Interviewer: A phenylalanine in a target loop has four binder side chains modelled against it. The target is a MoaF-like domain-containing protein: MHYTGALLGREAVIQFPESTAQVRYSVRGDLHWCVTDKNGNVTQGNERLSYLQLSDTLHFLNWIEKTGFTVSQVIDTENGTVKAFWSYADEFSERGHRASMFVDGTFHFV

The binder is a nanobody, numbered sequentially along its chain, and starts as: QWQLVESGGGLVQAGGSLRLSCTASGFTISTFSMGWYRQTAGNEREWVAFITTSGSTHYADSVKGRFTISRDNAKNTVYLQMNSLKPEDTAVYYCATRPVKIESIGGLSGYWGQGTPVTVSS

The predicted pose of the binder on its target:
């Protein structure tokens, strides 16, 4: 199954409330991300995307990071918005040892 | 500006009690799981107690039965009641939101207080 869309080959900045992510979507469907947190610390990673373009302006991206951090997000390129569901390990959770949060962000191409 | 401020630390004799408070400003703790951590010189911070958004509590083995975490969402405050204190409980105590750090595109590093020192004399 091959999912693709107009983000591939592009670079962007995503602003979350507490961090800024620089993202690059390779033509092969890989994501490179580089994030600066609220304390100025920089980390980065490379992920394989599960990506479906839902409309001319809406993009549904999903991936699991090496740490198990899991992202499902919709990007609206017309309005410059991101809506994301983040799931991560939490040993105290009664929901399969996972916790989650919904996050809003802004998106713009570089 | 989002802040967590701890208070209630001090000097206490072994066997004594202290109650630590952690008050948030600029954000509402009701949507966060909250934790207490402690740190001695030259060591990494260690987890002490954790309270979920639903009020479930969890403790490190070293403090079970002596420490109680609680929350008062109306006062935007988390507490740590520390009873039967021992010299090895001497540390700087911090409160924090959870998660405290996750390497991820999210850049999650949590909000931390400045710490309140606790000294337990023998």
């Amino acid at each position: 199954m091959h999912y693709t869309g107009a983000l591939l080959g592009r670079e962007a900045v995503i602003q979350f409330p507490e961090s800024t992510a620089q993202v690059r979507y390779s033509v092969r469907g890989d994501l490179h991300w580089c994030v600066t947190d609220k304390n100025g610390n920089v980390t980065q990673g490379n992920e394989r995307l599960s990506y479906l373009q839902l409309s001319d302006t809406l993009h549904f991206l999903n991936w699991i990071e090496k740490t198990g951090f899991t992202v499902s997000q919709v990007i609206d390129t017309e309005n410059g918005t991101v809506k994301a569901f983040w799931s991560y390990a939490d040993e105290f959770s009664e929901r399969g040892h996972r916790a989650s949060m919904f996050v809003d962000g802004t998106f713009h191409f570089v | 500006q989002w802040q967590l401020v701890e208070s209630g630390g001090g000097l206490v004799q072994a066997g004594g009690s202290l109650r630590l408070s952690c008050t948030a400003s600029g954000f509402t703790i009701s949507t966060f799981s909250m934790g207490w951590y402690r740190q001695t010189a030259g060591n990494e911070r260690e987890w002490v107690a954790f309270i979920t958004t639903s009020g479930s509590t969890h403790y490190a083995d070293s403090v079970k039965g002596r420490f109680t975490i609680s929350r008062d969402n109306a006062k935007n405050t988390v507490y740590l009641q520390m009873n039967s204190l021992k010299p090895e409980d001497t540390a700087v105590y911090y409160c924090a939101t959870r998660p405290v750090k996750i390497e991820s595109i999210g850049g999650l590093s949590g909000y931390w207080g400045q710490g309140t020192p606790v000294t337990v004399s023998s």

How do they meet?

Designer: That target residue, Phe92, meets binder Trp47, Phe50, His58 and Arg98. In the binder's CDR3 loop, Ile105 rests against target Trp33, Trp63 and Glu65. None of these binders has been made or tested; structures and outcomes alike are computed.

Interviewer: What verdict would you give His58Lys + Ser109Arg?

Designer: Neutral; predicted binding is flat. In CDR2, lysine keeps histidine's contact with target Phe92. In CDR3, arginine gives up serine's hydrogen bond to target Lys38 and only grazes Asp37 and Asp37's near neighbour Asn39. The starting design remains the baseline.

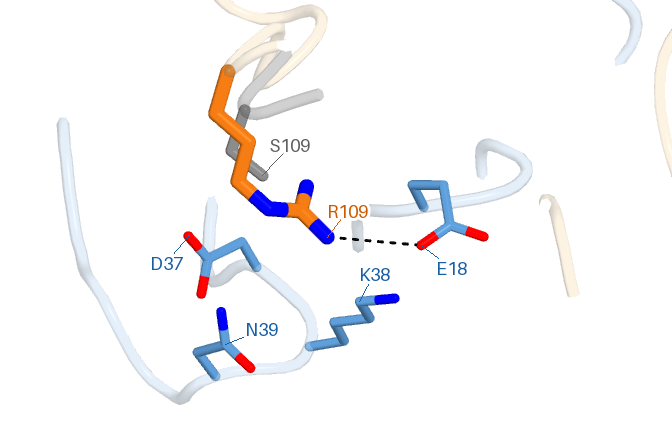
Ser109Arg is shown with the old side chain gray, the new one orange, and target Glu18, Asp37, Lys38 and Asn39 blue. In every panel, a dashed line is a polar contact in that particular model; a bond that most other predictions lack is treated as absent in the text.

Interviewer: I need something at least as good as the baseline. Does Arg98Ser + Ser104Lys clear that bar?

Designer: No, it is predicted to fall far short, with no reliable placement on the target. These CDR3 edits remove a salt bridge to target Glu91 and put a long, charged side chain beside target Phe69. Either could be responsible.

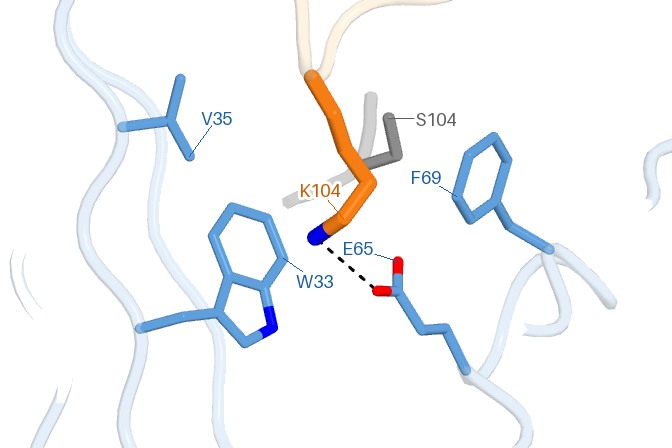
Ser104Lys is shown with target Trp33, Val35, Glu65 and Phe69.

Interviewer: Is His58Tyr + Ile105Trp + Gly106Tyr a gain or a loss?

Designer: Seemingly a large loss, with no dependable complex predicted. Two bulky rings may crowd CDR3 where it meets target Trp33, Trp63 and Ser19, though the edit beside target Phe92 could also contribute.

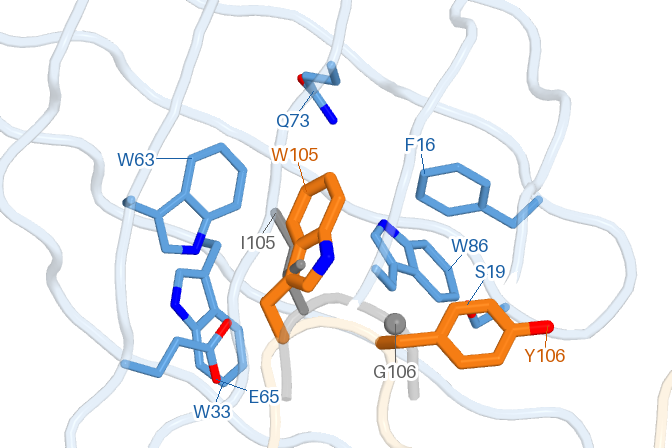
Ile105Trp + Gly106Tyr is shown with target Phe16, Ser19, Trp33 and Trp63.

Interviewer: What's the binding verdict on Ile105Phe + Tyr111Thr?

Designer: Indifferent: no real predicted change, so the baseline stays. Phenylalanine reaches more of the target's hydrophobic pocket, including Phe16, Val71 and Trp86. Threonine keeps the hydrogen bond to target Glu18 but loses tyrosine's packing, and binder Glu103 loses its backbone bond to target Thr67. These effects may cancel.

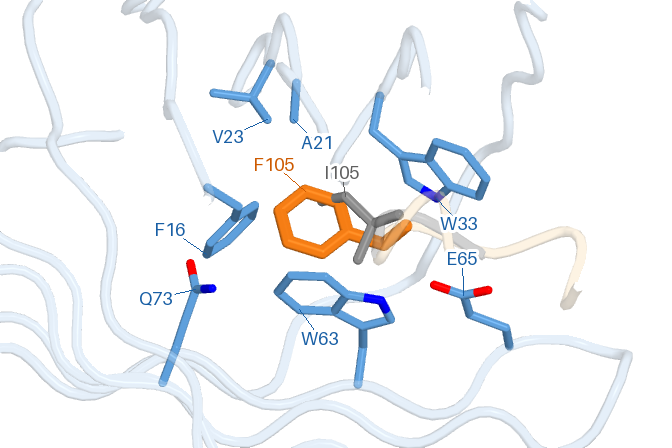
Ile105Phe is shown with target Phe16, Ala21, Trp33 and Trp63.

Interviewer: Is Ile105Leu + Tyr111Asn likely to be harmful?

Designer: Yes, predicted to be very harmful, leaving no trustworthy structure to explain why. Leucine's different branching may suit the pocket poorly, or asparagine may fail to replace tyrosine against target Glu18 and Lys38.

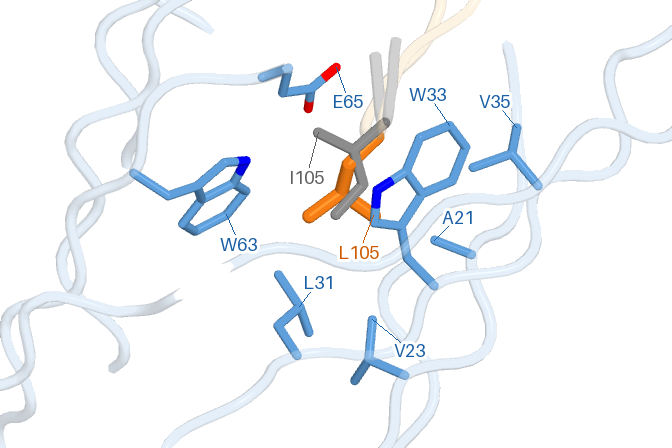
Ile105Leu is shown with target Ala21, Trp33, Trp63 and Glu65.

Interviewer: How would you judge Thr52Ser + Ser54Gly + Ser109Arg?

Designer: Favourable; predicted binding goes up, and this becomes the baseline. CDR2 position 52, previously without a stable contact, now hydrogen-bonds to target Glu94, which Gly54 approaches. Binder Ser33 also gains a bond to target Asp90. Arg109 again loses the bond to target Lys38, so the CDR2 edits seem the likelier cause.

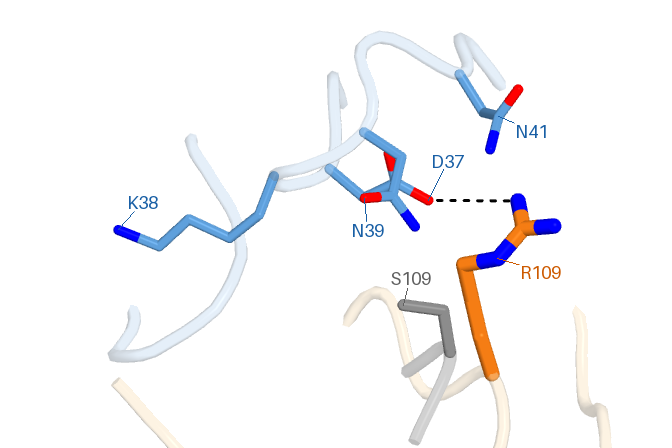
Ser109Arg is shown with target Asp37, Lys38, Asn39 and Asn41.

Interviewer: Does Thr31Ile + Gly107Gln at least match that baseline?

Designer: No, predicted binding falls short. Glutamine adds CDR3 packing against target Ser19 and Val35, but isoleucine in CDR1 loosens threonine's contact with target Met101. Binder Arg98 also loses its salt bridge to target Glu91. The losses apparently outweigh the addition.

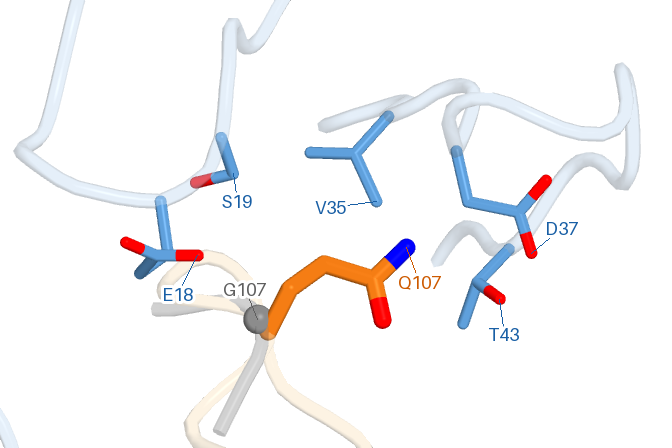
Gly107Gln is shown with target Glu18, Ser19 and Val35.

Interviewer: Gain or loss for Phe50Leu + Gly106Ser?

Designer: A predicted gain, and both edits join the baseline. Leucine in CDR2 still lies against target Phe92. Serine keeps glycine's backbone bond to target Ser19 and adds contact with target Phe69 and Trp86, plausibly filling a small gap. Binder Gly54 also gains a backbone bond to target Glu94.

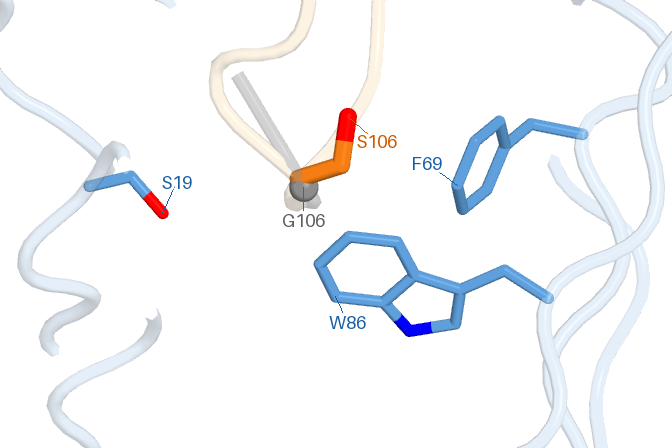
Gly106Ser is shown with target Ser19, Phe69 and Trp86.

Interviewer: What's the verdict on Gly54Tyr + Gly55Tyr + Ile105Met?

Designer: Unfavourable: much weaker predicted binding. Tyr54 trades the bond to target Glu94 for contact with target Arg95, while Tyr55 finds no lasting partner. Methionine occupies the pocket but loses a backbone bond to target Ser19. The CDR2 turn may need glycine's flexibility.

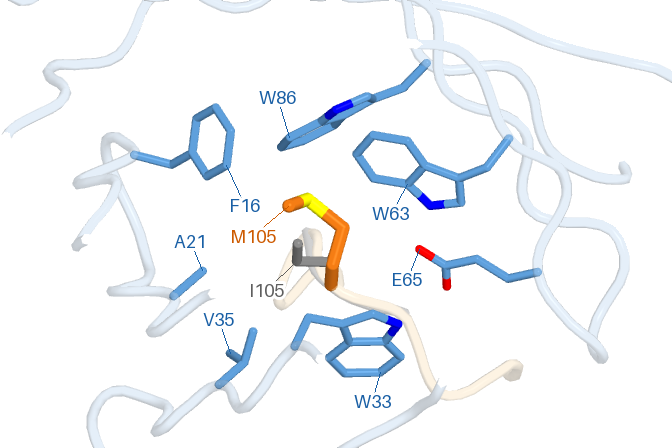
Ile105Met is shown with target Phe16, Trp33, Trp63 and Glu65.

Interviewer: Is Gly54His + Ile105Tyr + Ser106Leu likely to hurt?

Designer: Yes, severely, the prediction says. Tyrosine hydrogen-bonds to target Gln73, and leucine meets target Phe16 and Trp86. Yet binder positions 52 and 54 both lose their bonds to target Glu94, and binder Trp2 loses packing. A fuller pocket may come at the expense of contacts elsewhere.

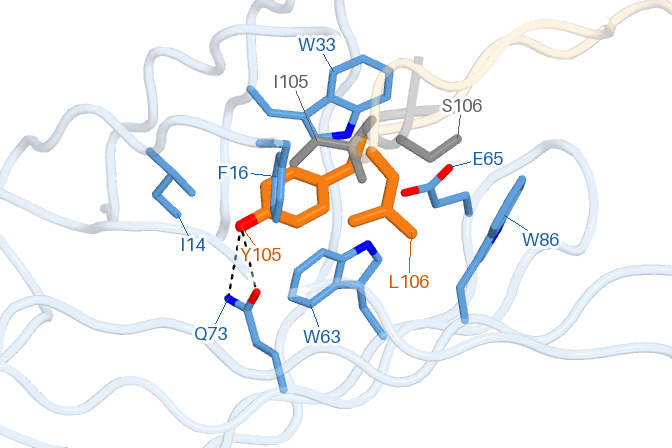
Ile105Tyr + Ser106Leu is shown with target Phe16, Trp33, Gln73 and Trp86.

Interviewer: What verdict would you give Gly54Tyr + Ser106Phe?

Designer: Unfavourable; predicted binding drops sharply, and the binder's placement is uncertain. Both replaced residues are small and bond through their backbones, to target Glu94 and Ser19 respectively. Rings may obstruct such close approaches.

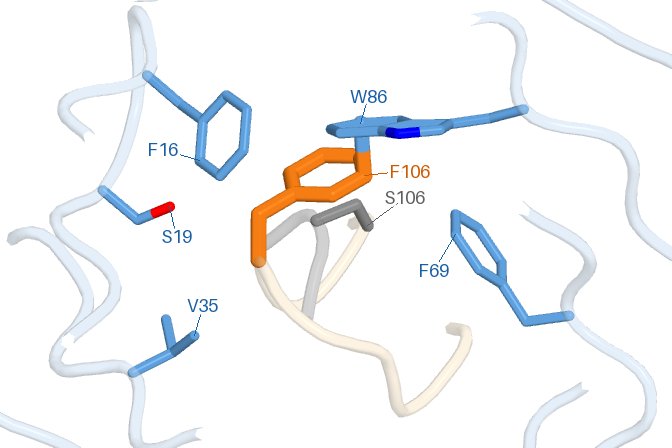
Ser106Phe is shown with target Ser19, Phe69 and Trp86.

Interviewer: Does Ser52Gln + Gly107His clear the baseline's bar?

Designer: No, it is predicted to miss widely. Glutamine bonds to the backbone of target Phe92 in place of serine's bond to target Glu94. Histidine reaches target Val35 and Asp37, but binder Trp2 and Ser33 lose contacts, suggesting that the added bulk shifts the binder.

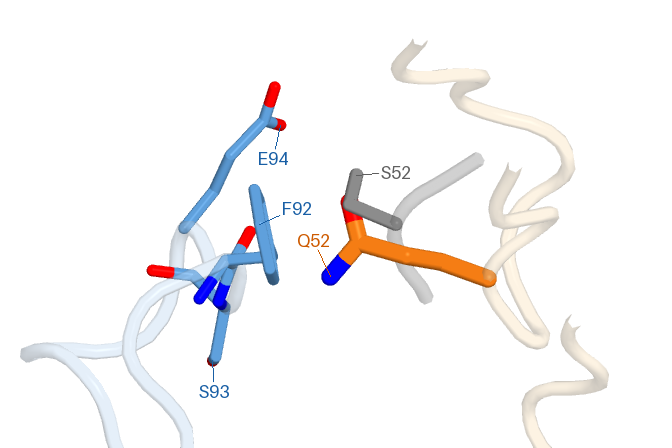
Ser52Gln is shown with target Phe92, Ser93 and Glu94.

Interviewer: In your view, is Thr31Ser + Ser33Asn a gain or a loss?

Designer: Seemingly a large loss in predicted binding. In CDR1, asparagine keeps the bond to target Asp90, but position 31 leaves target Met101. Binder Ser52 also loses target Phe92 and Glu94, perhaps because the larger asparagine nudges that loop.

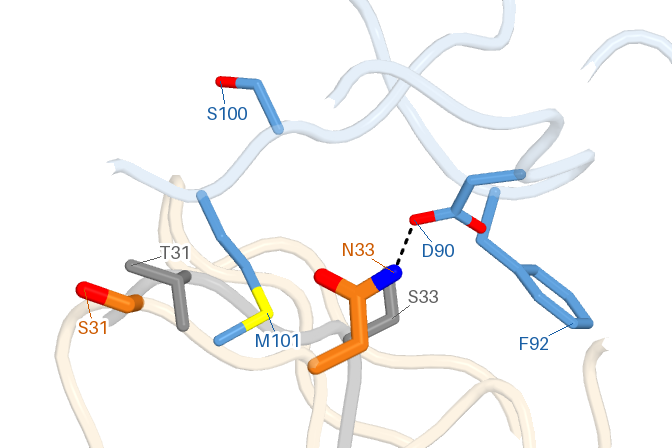
Thr31Ser + Ser33Asn is shown with target Asp90, Phe92, Ser100 and Met101.

Interviewer: What's the binding verdict on Leu50Ile + Leu108Lys?

Designer: Unfavourable: far weaker computed binding. Isoleucine retains contact with target Phe92, but lysine in CDR3 largely forfeits leucine's packing against target Trp86 and Met101. A charge probably suits that nonpolar patch poorly, though neither edit is isolated.

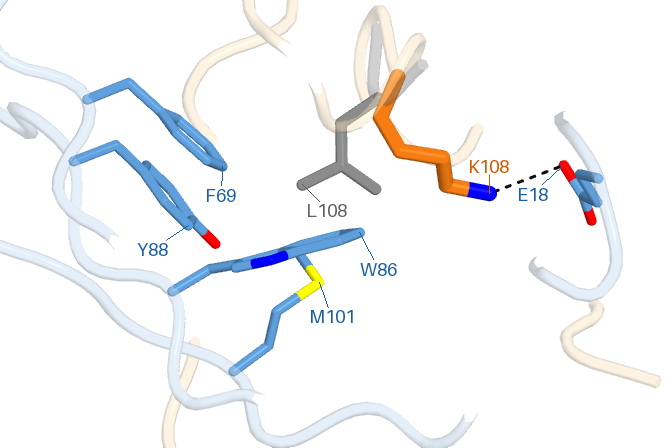
Leu108Lys is shown with target Glu18, Trp86 and Met101.

Interviewer: Is Thr31Ser + His58Phe likely to be harmful?

Designer: No, it is predicted to be beneficial, and both edits enter the baseline. Here Ser31 keeps target Met101 and adds hydrogen bonds to target Tyr88 and Ser100, which casts suspicion on Ser33Asn in the earlier pairing. Phe58 offers target Phe92 a less polar ring than histidine. Either edit may help.

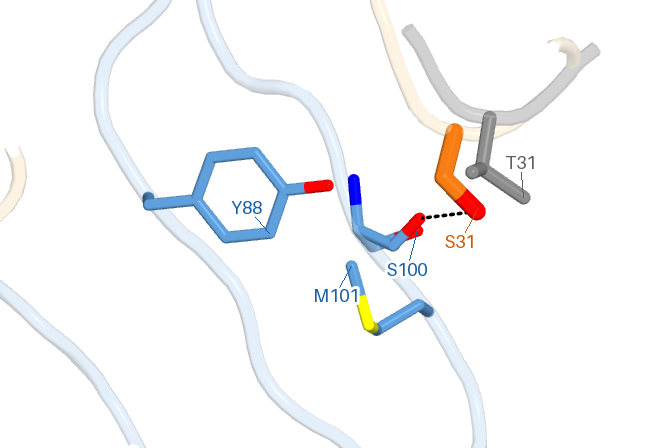
Thr31Ser is shown with target Tyr88, Ser100 and Met101.

Interviewer: How would you judge Arg98Phe + Ile105Val + Ser106Gly?

Designer: Unfavourable; predicted binding falls steeply. Phenylalanine settles against the target's Phe92 loop, which arginine by now only brushes. But valine loses target Phe16, Ala21 and Ser19, and glycine loses target Phe69 and Trp86, probably leaving the pocket underfilled.

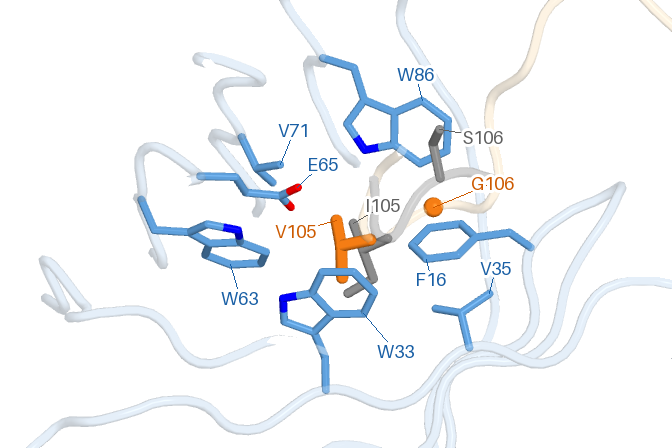
Ile105Val + Ser106Gly is shown with target Phe16, Trp33, Trp63 and Trp86.

Interviewer: Which design comes out best overall?

Designer: The one carrying Thr31Ser + Phe50Leu + Thr52Ser + Ser54Gly + His58Phe + Gly106Ser + Ser109Arg. Its interface is confidently modelled, and it is predicted to bind far better than the start: QWQLVESGGGLVQAGGSLRLSCTASGFTISSFSMGWYRQTAGNEREWVALISTGGSTFYADSVKGRFTISRDNAKNTVYLQMNSLKPEDTAVYYCATRPVKIESISGLRGYWGQGTPVTVSS

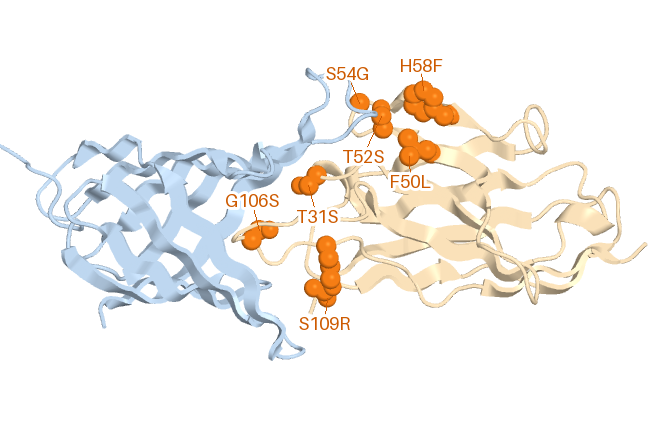
The final complex shows the target pale blue, the binder pale orange, and side chains that differ from the start as orange spheres.

Interviewer: What does this target want from a binder?

Designer: The edits come in groups, so individual preferences are inferences. In CDR3, the predictions favour isoleucine at 105 against target Trp33 and Trp63, with phenylalanine apparently tolerated. They also favour a small serine at 106, nonpolar leucine at 108, and a hydroxyl at 111 for target Glu18.

Around the target's Phe92 loop, they favour hydrophobic binder Leu50 and Phe58 on the ring, with small Ser33, Ser52 and Gly54 hydrogen-bonding to the flanking acids. Binder Ser31 adds bonds to the neighbouring strands.

They disfavour bulk at binder positions 33, 52, 54, 106 and 107, and positive charge at 104 or 108. Extra local packing repeatedly fails to improve predicted binding when hydrogen bonds elsewhere are lost.